# Nanobody against a Streptomycetaceae DUF3224 protein, one substitution at a time

The target is a DUF3224 domain-containing protein from Streptomycetaceae.

Target sequence: MTEQPTAGTFACDNWQEKPAAGEADNGVRTARASSVNIYRGLVEGTGHCEYTLVYRSGGDGVFSGYERITGAVAGRKGSLVLEHRGTFSATTISCALTVVPGSGTDELTGVTGSGGFTASHGEEATAYAFEAEWAAAG

Starting nanobody, numbered sequentially along the chain: EVQLQESGGGLVQAGGSLRLSCAASGSIDGIYSSGWYRQAPGKQREVVAVIFNFGFTNYVDSVKGRFTISRDNAKNTVYLQMNSLKPEDTAVYYCNVESYGGDWSDEWGKGTLVTVSS

Predicted starting complex, target first:
């Protein structure tokens, strides 16, 4: 029905990936990856990602991990952690983003929220959706 | 075992473009990354671009914005589109693939010469 509006873009830099497990049987393999995301828009700052990837025999698969972002969200300065959960194919990466409860620091204390992105291979920047909320301090 | 065949090298004027291709065949199921490396006379071989099956890419800083790596899975072929070529891009370009276990260095192409004239 209605898609969340684009909140900004990020560029993935310094992608590193290596196999995480021994020899694959039937072509299913795990890998570990890390990257740096440079955010613009609702989020301004730098995120450091750590992922686990599961490649199926066709080269598609699923992934999850965490990203610590330092900078600002909607003008509030601090850091937070996002959980990433997604899928990938030969052409596309699709990811849901969720704030890890309790991860916000400084002006981001108490932040919650969710979002997502879809990236096409070869793009220099990826549009993301994100909505942040703050609960009243205790 | 994986076989790699490169093509697309040649002589081009500065500012020009070339597209390198690397076709892979054989036992390709274990490949998790594909890339291009280059070696200029008197220099060490350096990474140019790598594309991972996950879909993200890495480039050496000197080629960012000018070179684009891509993959056609139906053809098992990896491409390097080289635009705005400079004389310092002159080198032998090698295709490389890495497979499960991380030591498939035997899976290098024979190289294709790119010469960029001023």

Every structure here is computed, and so is every effect, which rests on how a prediction model rates the interface; nothing was measured.

## The CDR3 tyrosine and the far end of CDR2

My guess is that Y100N leaves predicted binding unchanged. Binder Y100 sits in CDR3, where its ring lies against target A24 and R29. Asparagine is smaller and has no ring, and it keeps only a marginal contact with R29. Meanwhile binder Y32, in CDR1, gains contacts with target R29 and Y55, which may offset what is lost at position 100. The substitution is not carried forward, so the starting design remains the parent.

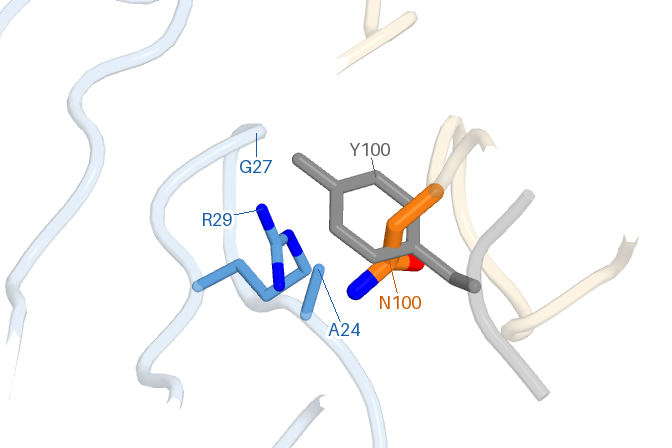
Close-up of Y100N, with the old side chain in gray, the new one in orange and target residues A24, G27 and R29 in blue. Only one of the repeated predictions is pictured each time, with dashes for its possible hydrogen bonds; some don't hold up in repeat predictions, and the text doesn't count them.

The variant combining G55S and N58K will presumably show weaker predicted binding than the parent. Both positions are in CDR2. Binder G55 makes only marginal contact with target H121 and G122, while binder N58 packs against target W15 and its side chain hydrogen-bonds to W15's backbone. With both substitutions in place, the model no longer settles on a reliable arrangement. Lysine is longer than asparagine and positively charged, so it may not replace that neutral polar contact, but the pair doesn't show which change matters more. The parent stays.

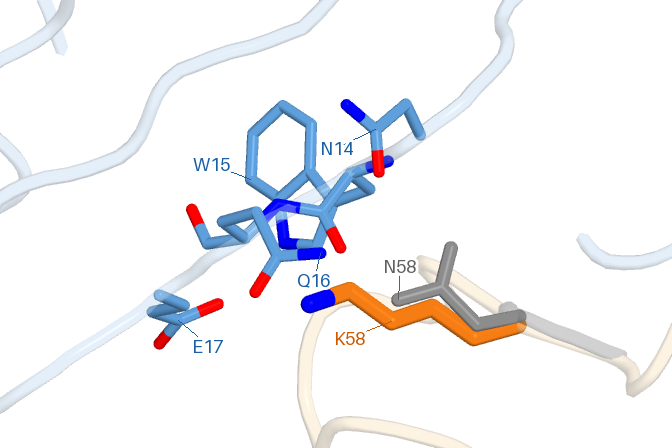
Close-up of N58K, with the variant laid onto the earlier design's pose and target residues N14, W15, Q16 and E17 drawn.

Log entry for F56L plus N58D: binder likely looser than the parent. Binder F56, also in CDR2, packs against target C12, W15 and I93, and N58 makes the W15 contacts described above. Neither new side chain has a dependable predicted placement. Leucine stays greasy but gives up the aromatic ring, and aspartate swaps a neutral side chain for a negative one. Either could contribute, and this variant can't divide the blame. The parent is unchanged.

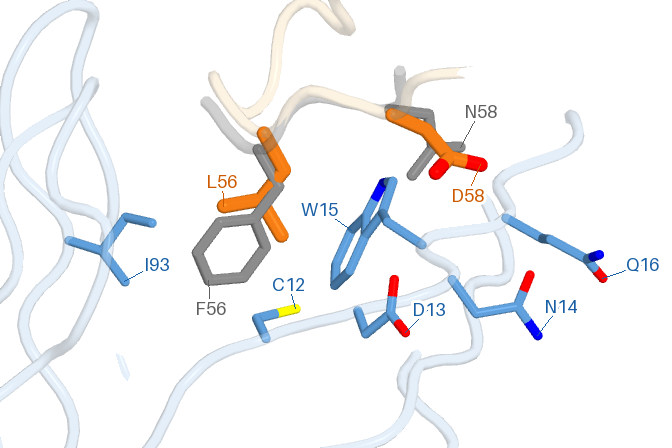
Close-up of F56L and N58D, with target residues C12, D13, N14, W15, Q16 and I93 drawn.

N58M and Y100E together in the binder are expected to lower affinity for the target. Methionine can't reproduce the side-chain hydrogen bond that N58 makes to the backbone of target W15. Glutamate replaces the Y100 ring beside target A24 and R29. Its charge is opposite to R29's, yet no trustworthy salt bridge appears, because the predicted interface as a whole is uncertain. Losing asparagine's polar contact is a plausible part of the problem, though the two effects are not separated. The starting design is still the parent.

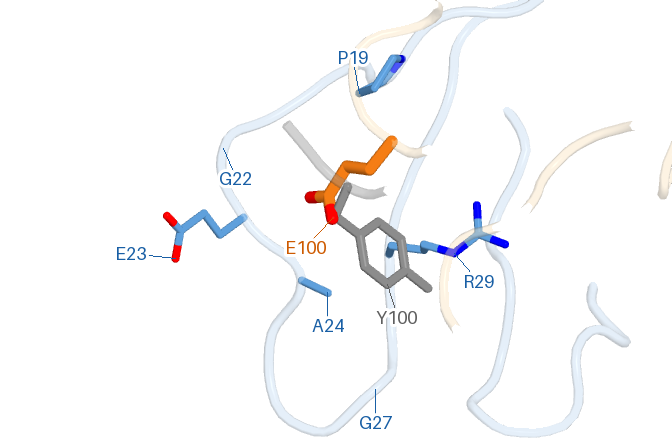
Close-up of Y100E, with target residues P19, G22, E23, A24, G27 and R29 drawn.

## The middle of CDR2

My guess is that F54L strengthens predicted binding. Binder F54 sits mid-CDR2 against target W15, L53, F63, F88 and I93, and its backbone hydrogen-bonds to target Y55 and H121. Leucine keeps the contacts with W15 and F88 and the backbone hydrogen bond to H121, but the others drop out. A shorter contact list with a better prediction is not something the contacts explain. They show only that a smaller greasy side chain is tolerated here. F54L is carried forward, and the design containing it becomes the parent.

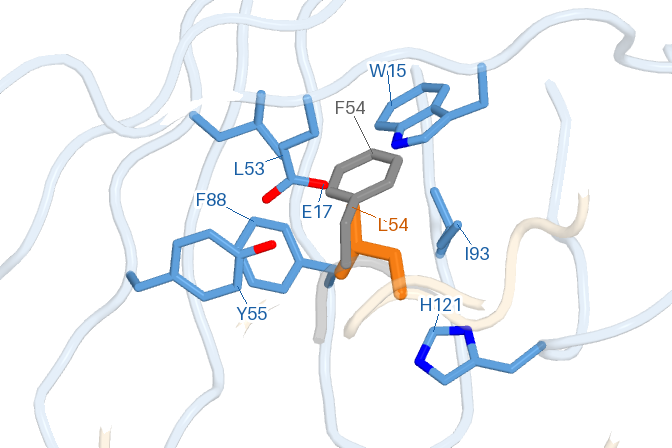
Close-up of F54L, with target residues W15, E17, L53, Y55, F88, I93 and H121 drawn.

The F52I variant will presumably show much weaker predicted binding than the parent. Binder F52, in CDR2, packs against target W15 and E17. Isoleucine is also hydrophobic, but the model can't place the variant with any assurance. The likely reason is the missing aromatic ring, since greasiness alone is preserved. F52 stays in the parent.

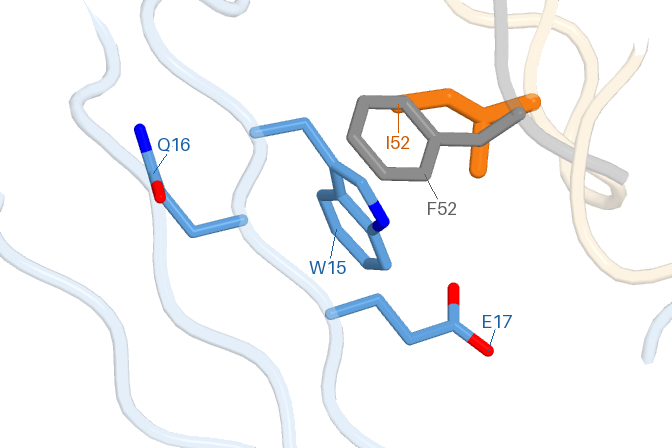
Close-up of F52I, with target residues W15, Q16 and E17 drawn.

Log entry for F52Y: binder likely on par with the parent. Tyrosine keeps the ring, and the contacts with target W15 and E17 remain. Elsewhere, binder N58 loses a hydrogen bond to the backbone of target N14, and binder K64, in the framework, loses its salt bridge with target D13. The retained aromatic packing probably accounts for much of the steadiness. F52Y is not carried forward.

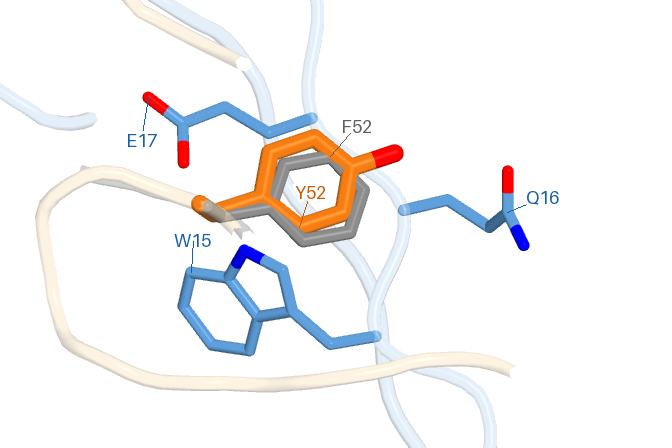
Close-up of F52Y, with target residues W15, Q16 and E17 drawn.

F56Y in the binder is expected to leave affinity for the target intact. Y56 packs against the same three target residues as F56: C12, W15 and I93. The N58 hydrogen bond to N14's backbone and the K64 salt bridge with D13 disappear, as does a contact between binder W104 and target P19. Again, a kept ring is the simplest explanation for the small effect. The parent keeps F56.

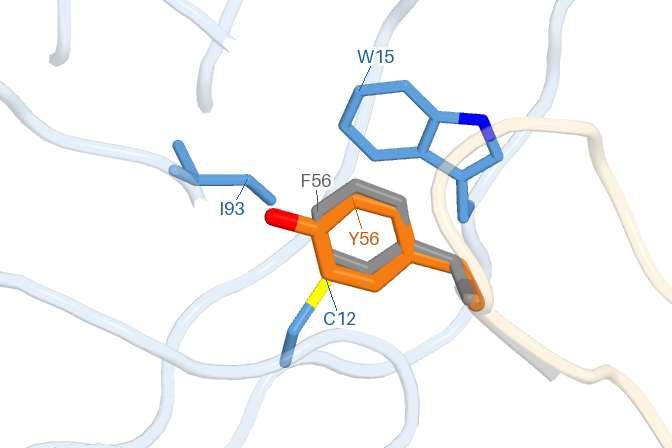
Close-up of F56Y, with target residues C12, W15 and I93 drawn.

My guess is that L54I weakens predicted binding. On paper it looks attractive: I54 keeps target W15 and F88, adds L53, F63 and I93, and retains the backbone hydrogen bond to H121. Binder N53 even gains a side-chain hydrogen bond to the backbone of target G59. Leucine and isoleucine match in size and polarity, so neither basic chemistry nor the contacts explain the drop. L54 stays.

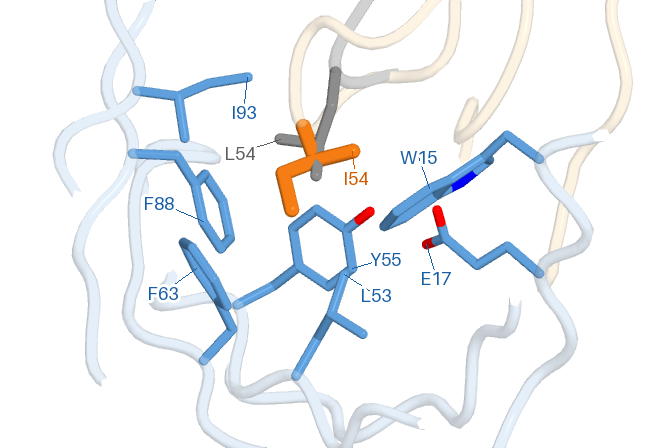
Close-up of L54I, with target residues W15, E17, L53, Y55, F63, F88 and I93 drawn.

The L54R variant will presumably show far weaker predicted binding than the parent. Here a neutral greasy side chain becomes a long, positively charged one, next to target W15 and F88. The modelled pose is no longer dependable. A charge placed among hydrophobic residues is the probable culprit. The parent stays as it was.

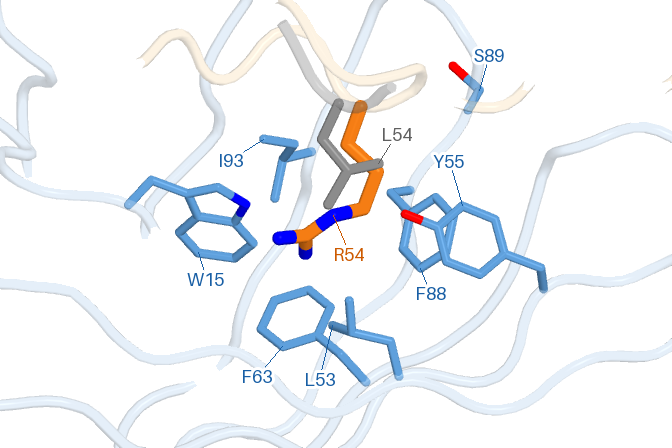
Close-up of L54R, with target residues W15, L53, Y55, F63, F88, S89 and I93 drawn.

Log entry for F56A: binder likely much looser than the parent. Alanine removes nearly all of the side chain that packs against target C12, W15 and I93, and the model finds no arrangement it can stand behind. Tyrosine at this position kept the ring and held its own, so the lost aromatic bulk is a reasonable explanation. F56 remains.

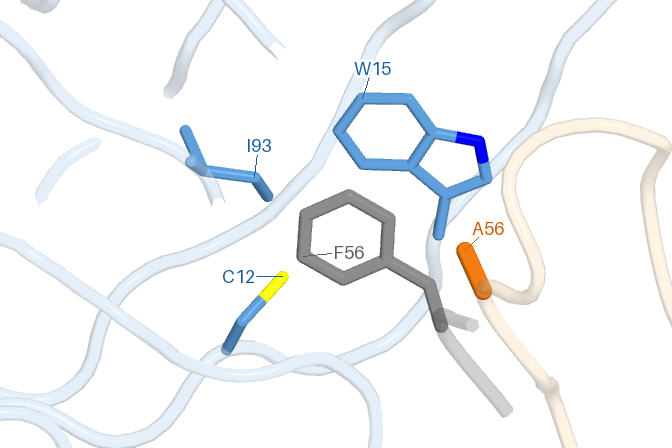
Close-up of F56A, with target residues C12, W15 and I93 drawn.

## CDR1 and its neighbors

G30I in the binder is expected to raise affinity for the target by a large margin. G30, in CDR1, has no lasting contact with the target, whereas I30 packs against target S57 and G59. The binder also shifts its pose. Y32 leaves target P19 for R29 and Y55, and binder E98, in CDR3, forms a salt bridge with R29. On the other side, N58 loses its contacts with target N14. New hydrophobic contact at position 30 probably helps, but it can't be separated from the shift. G30I is carried forward alongside F54L in the new parent.

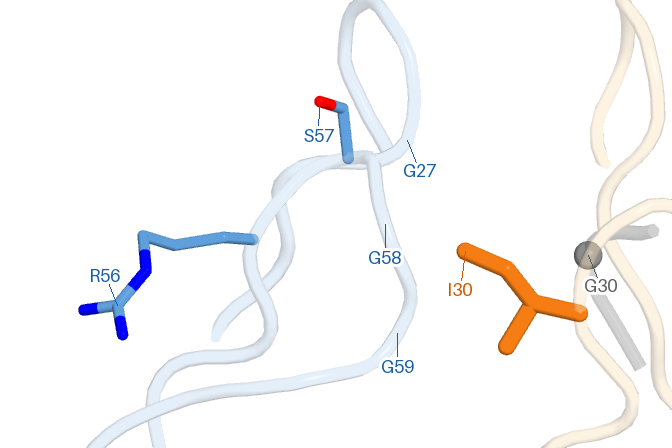
Close-up of G30I, with the old binder laid onto the new pose and target residues G27, R56, S57, G58 and G59 drawn.

My guess is that T57F weakens predicted binding. Binder T57, in CDR2, has only a glancing contact with target W15, and so does F57. The substitution adds a large aromatic ring without adding any real packing, and the listed contacts don't explain the loss. T57 stays in the parent.

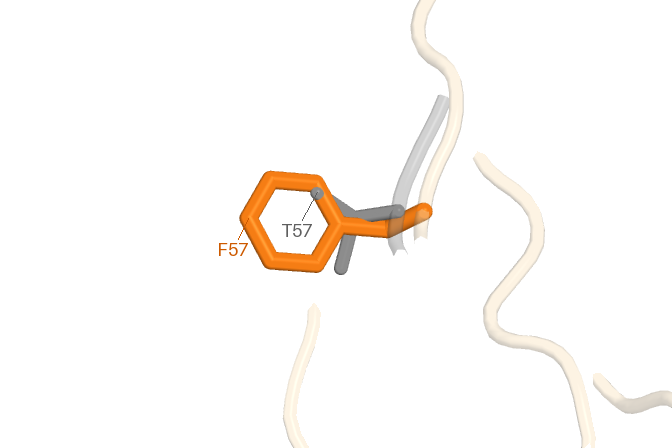
Close-up of T57F, with no target residue close enough to be drawn.

The variant combining N53R and F56Y, both in CDR2, will presumably show stronger predicted binding than the parent. N53 packs against target Y55 and makes a backbone hydrogen bond to H121. R53 keeps Y55, adds G59, and its side chain hydrogen-bonds to G59's backbone, while the H121 bond goes. Y56 holds the same C12, W15 and I93 contacts as F56. Nearby, L54 trades target W15 for L53 and Y55, and N58 gains a hydrogen bond to N14. Arginine's longer, polar reach may help, and F56Y alone was neutral in an earlier parent, but N53R was never tried by itself. Both substitutions are carried forward.

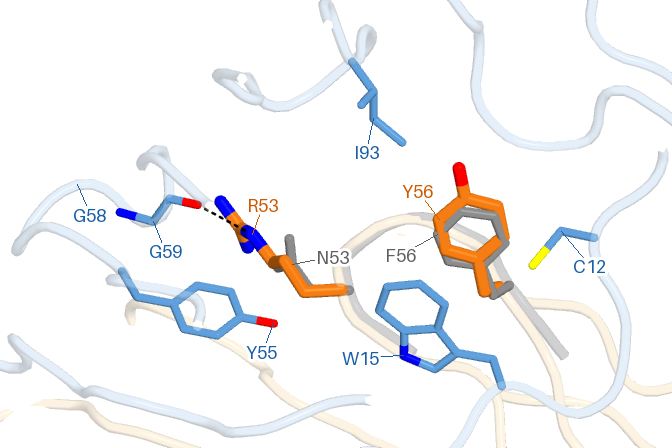
Close-up of N53R and F56Y, with target residues C12, W15, Y55, G58, G59 and I93 drawn.

Log entry for Y32E: binder likely far looser than the parent. Binder Y32 now packs against target R29 and Y55, and its side chain hydrogen-bonds to the backbone of target G27. Glutamate might look suited to R29, being oppositely charged, yet the model loses its grip on the pose. The missing aromatic ring is the likelier cause. Y32 stays.

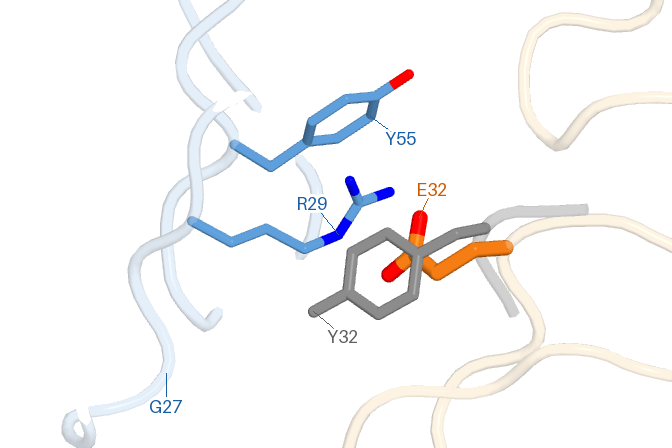
Close-up of Y32E, with target residues G27, R29 and Y55 drawn.

## Back to CDR2

F52I in the binder is expected to lower affinity for the target severely. This repeats the earlier substitution in a changed background, where F52 still packs against target W15 and E17. Once more the predicted pose falls apart, which fits a need for an aromatic ring rather than for any greasy side chain. F52 is kept.

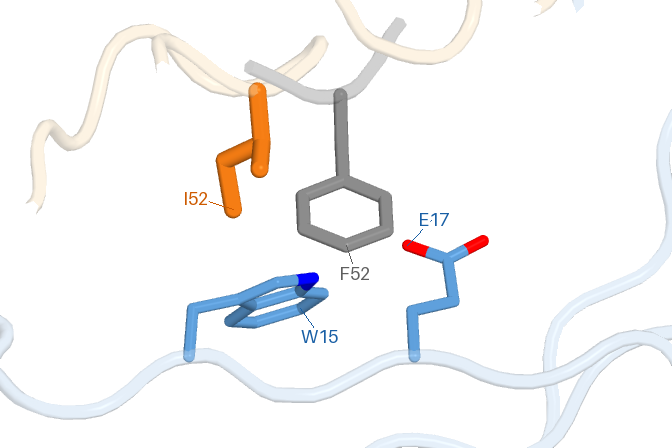
Close-up of F52I, with target residues W15 and E17 drawn.

My guess is that T57V and N58L together greatly weaken predicted binding. Binder T57 now shares a backbone-to-backbone hydrogen bond with target W15. The N58 side chain hydrogen-bonds to N14 and to W15's backbone, and also packs on W15. Both replacements are nonpolar, and no reliable pose survives. Leucine can't make N58's side-chain hydrogen bonds, a likely factor, but the shares of the two changes are unknown. The parent stands.

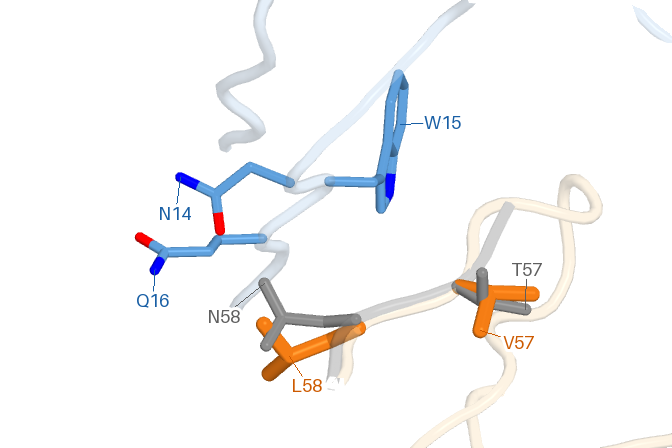
Close-up of N58L and T57V, with the variant laid onto the earlier design's pose and target residues N14, W15 and Q16 drawn.

The overall best is therefore the design carrying F54L, G30I, N53R and F56Y, predicted to bind far more strongly than the starting nanobody: EVQLQESGGGLVQAGGSLRLSCAASGSIDIIYSSGWYRQAPGKQREVVAVIFRLGYTNYVDSVKGRFTISRDNAKNTVYLQMNSLKPEDTAVYYCNVESYGGDWSDEWGKGTLVTVSS

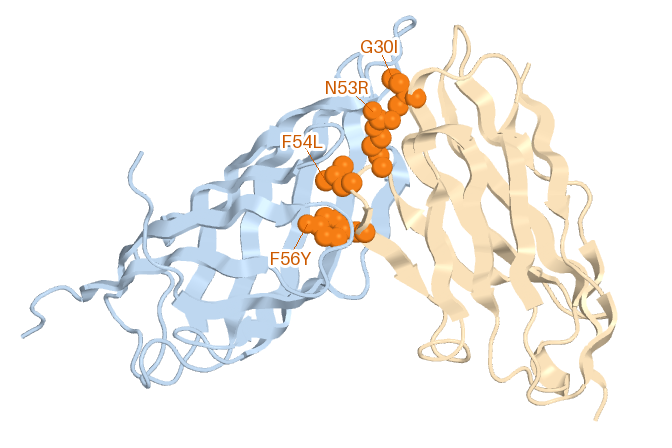
The whole final complex, with the target in pale blue, the binder in pale orange and the side chains that differ from the start as orange spheres.

## What this target wants from a binder

The predictions favor a CDR2 that presents aromatic rings to target W15 and its neighbors. Position 52 wants phenylalanine or tyrosine, and isoleucine fares badly there in two backgrounds. Position 56 also accepts either ring. Alanine is strongly disfavored, and leucine did poorly, though only alongside N58D.

Position 54 favors leucine, over phenylalanine and over isoleucine for reasons the contacts don't reveal, and a positive charge there is best avoided. Position 58 looks best as asparagine, a neutral side chain that hydrogen-bonds around target N14 and W15. Lysine, aspartate, methionine and leucine all accompanied losses, but always with a second substitution. Position 57 is better left as threonine than made phenylalanine.

In CDR1, isoleucine at 30 is favored beside target S57, G58 and G59, and tyrosine at 32 beside R29 and Y55; glutamate at 32 is one to avoid. Arginine at 53 looks promising for Y55 and G59, with the caveat that it arrived together with F56Y.

CDR3 is less settled. In the final model, binder E98 pairs with target R29 despite sitting near the like-charged E23, and W104 and Y100 line the loop from E23 to V28. Y100N was neutral in the starting design, and E98 and W104 were never varied, so their importance remains an inference.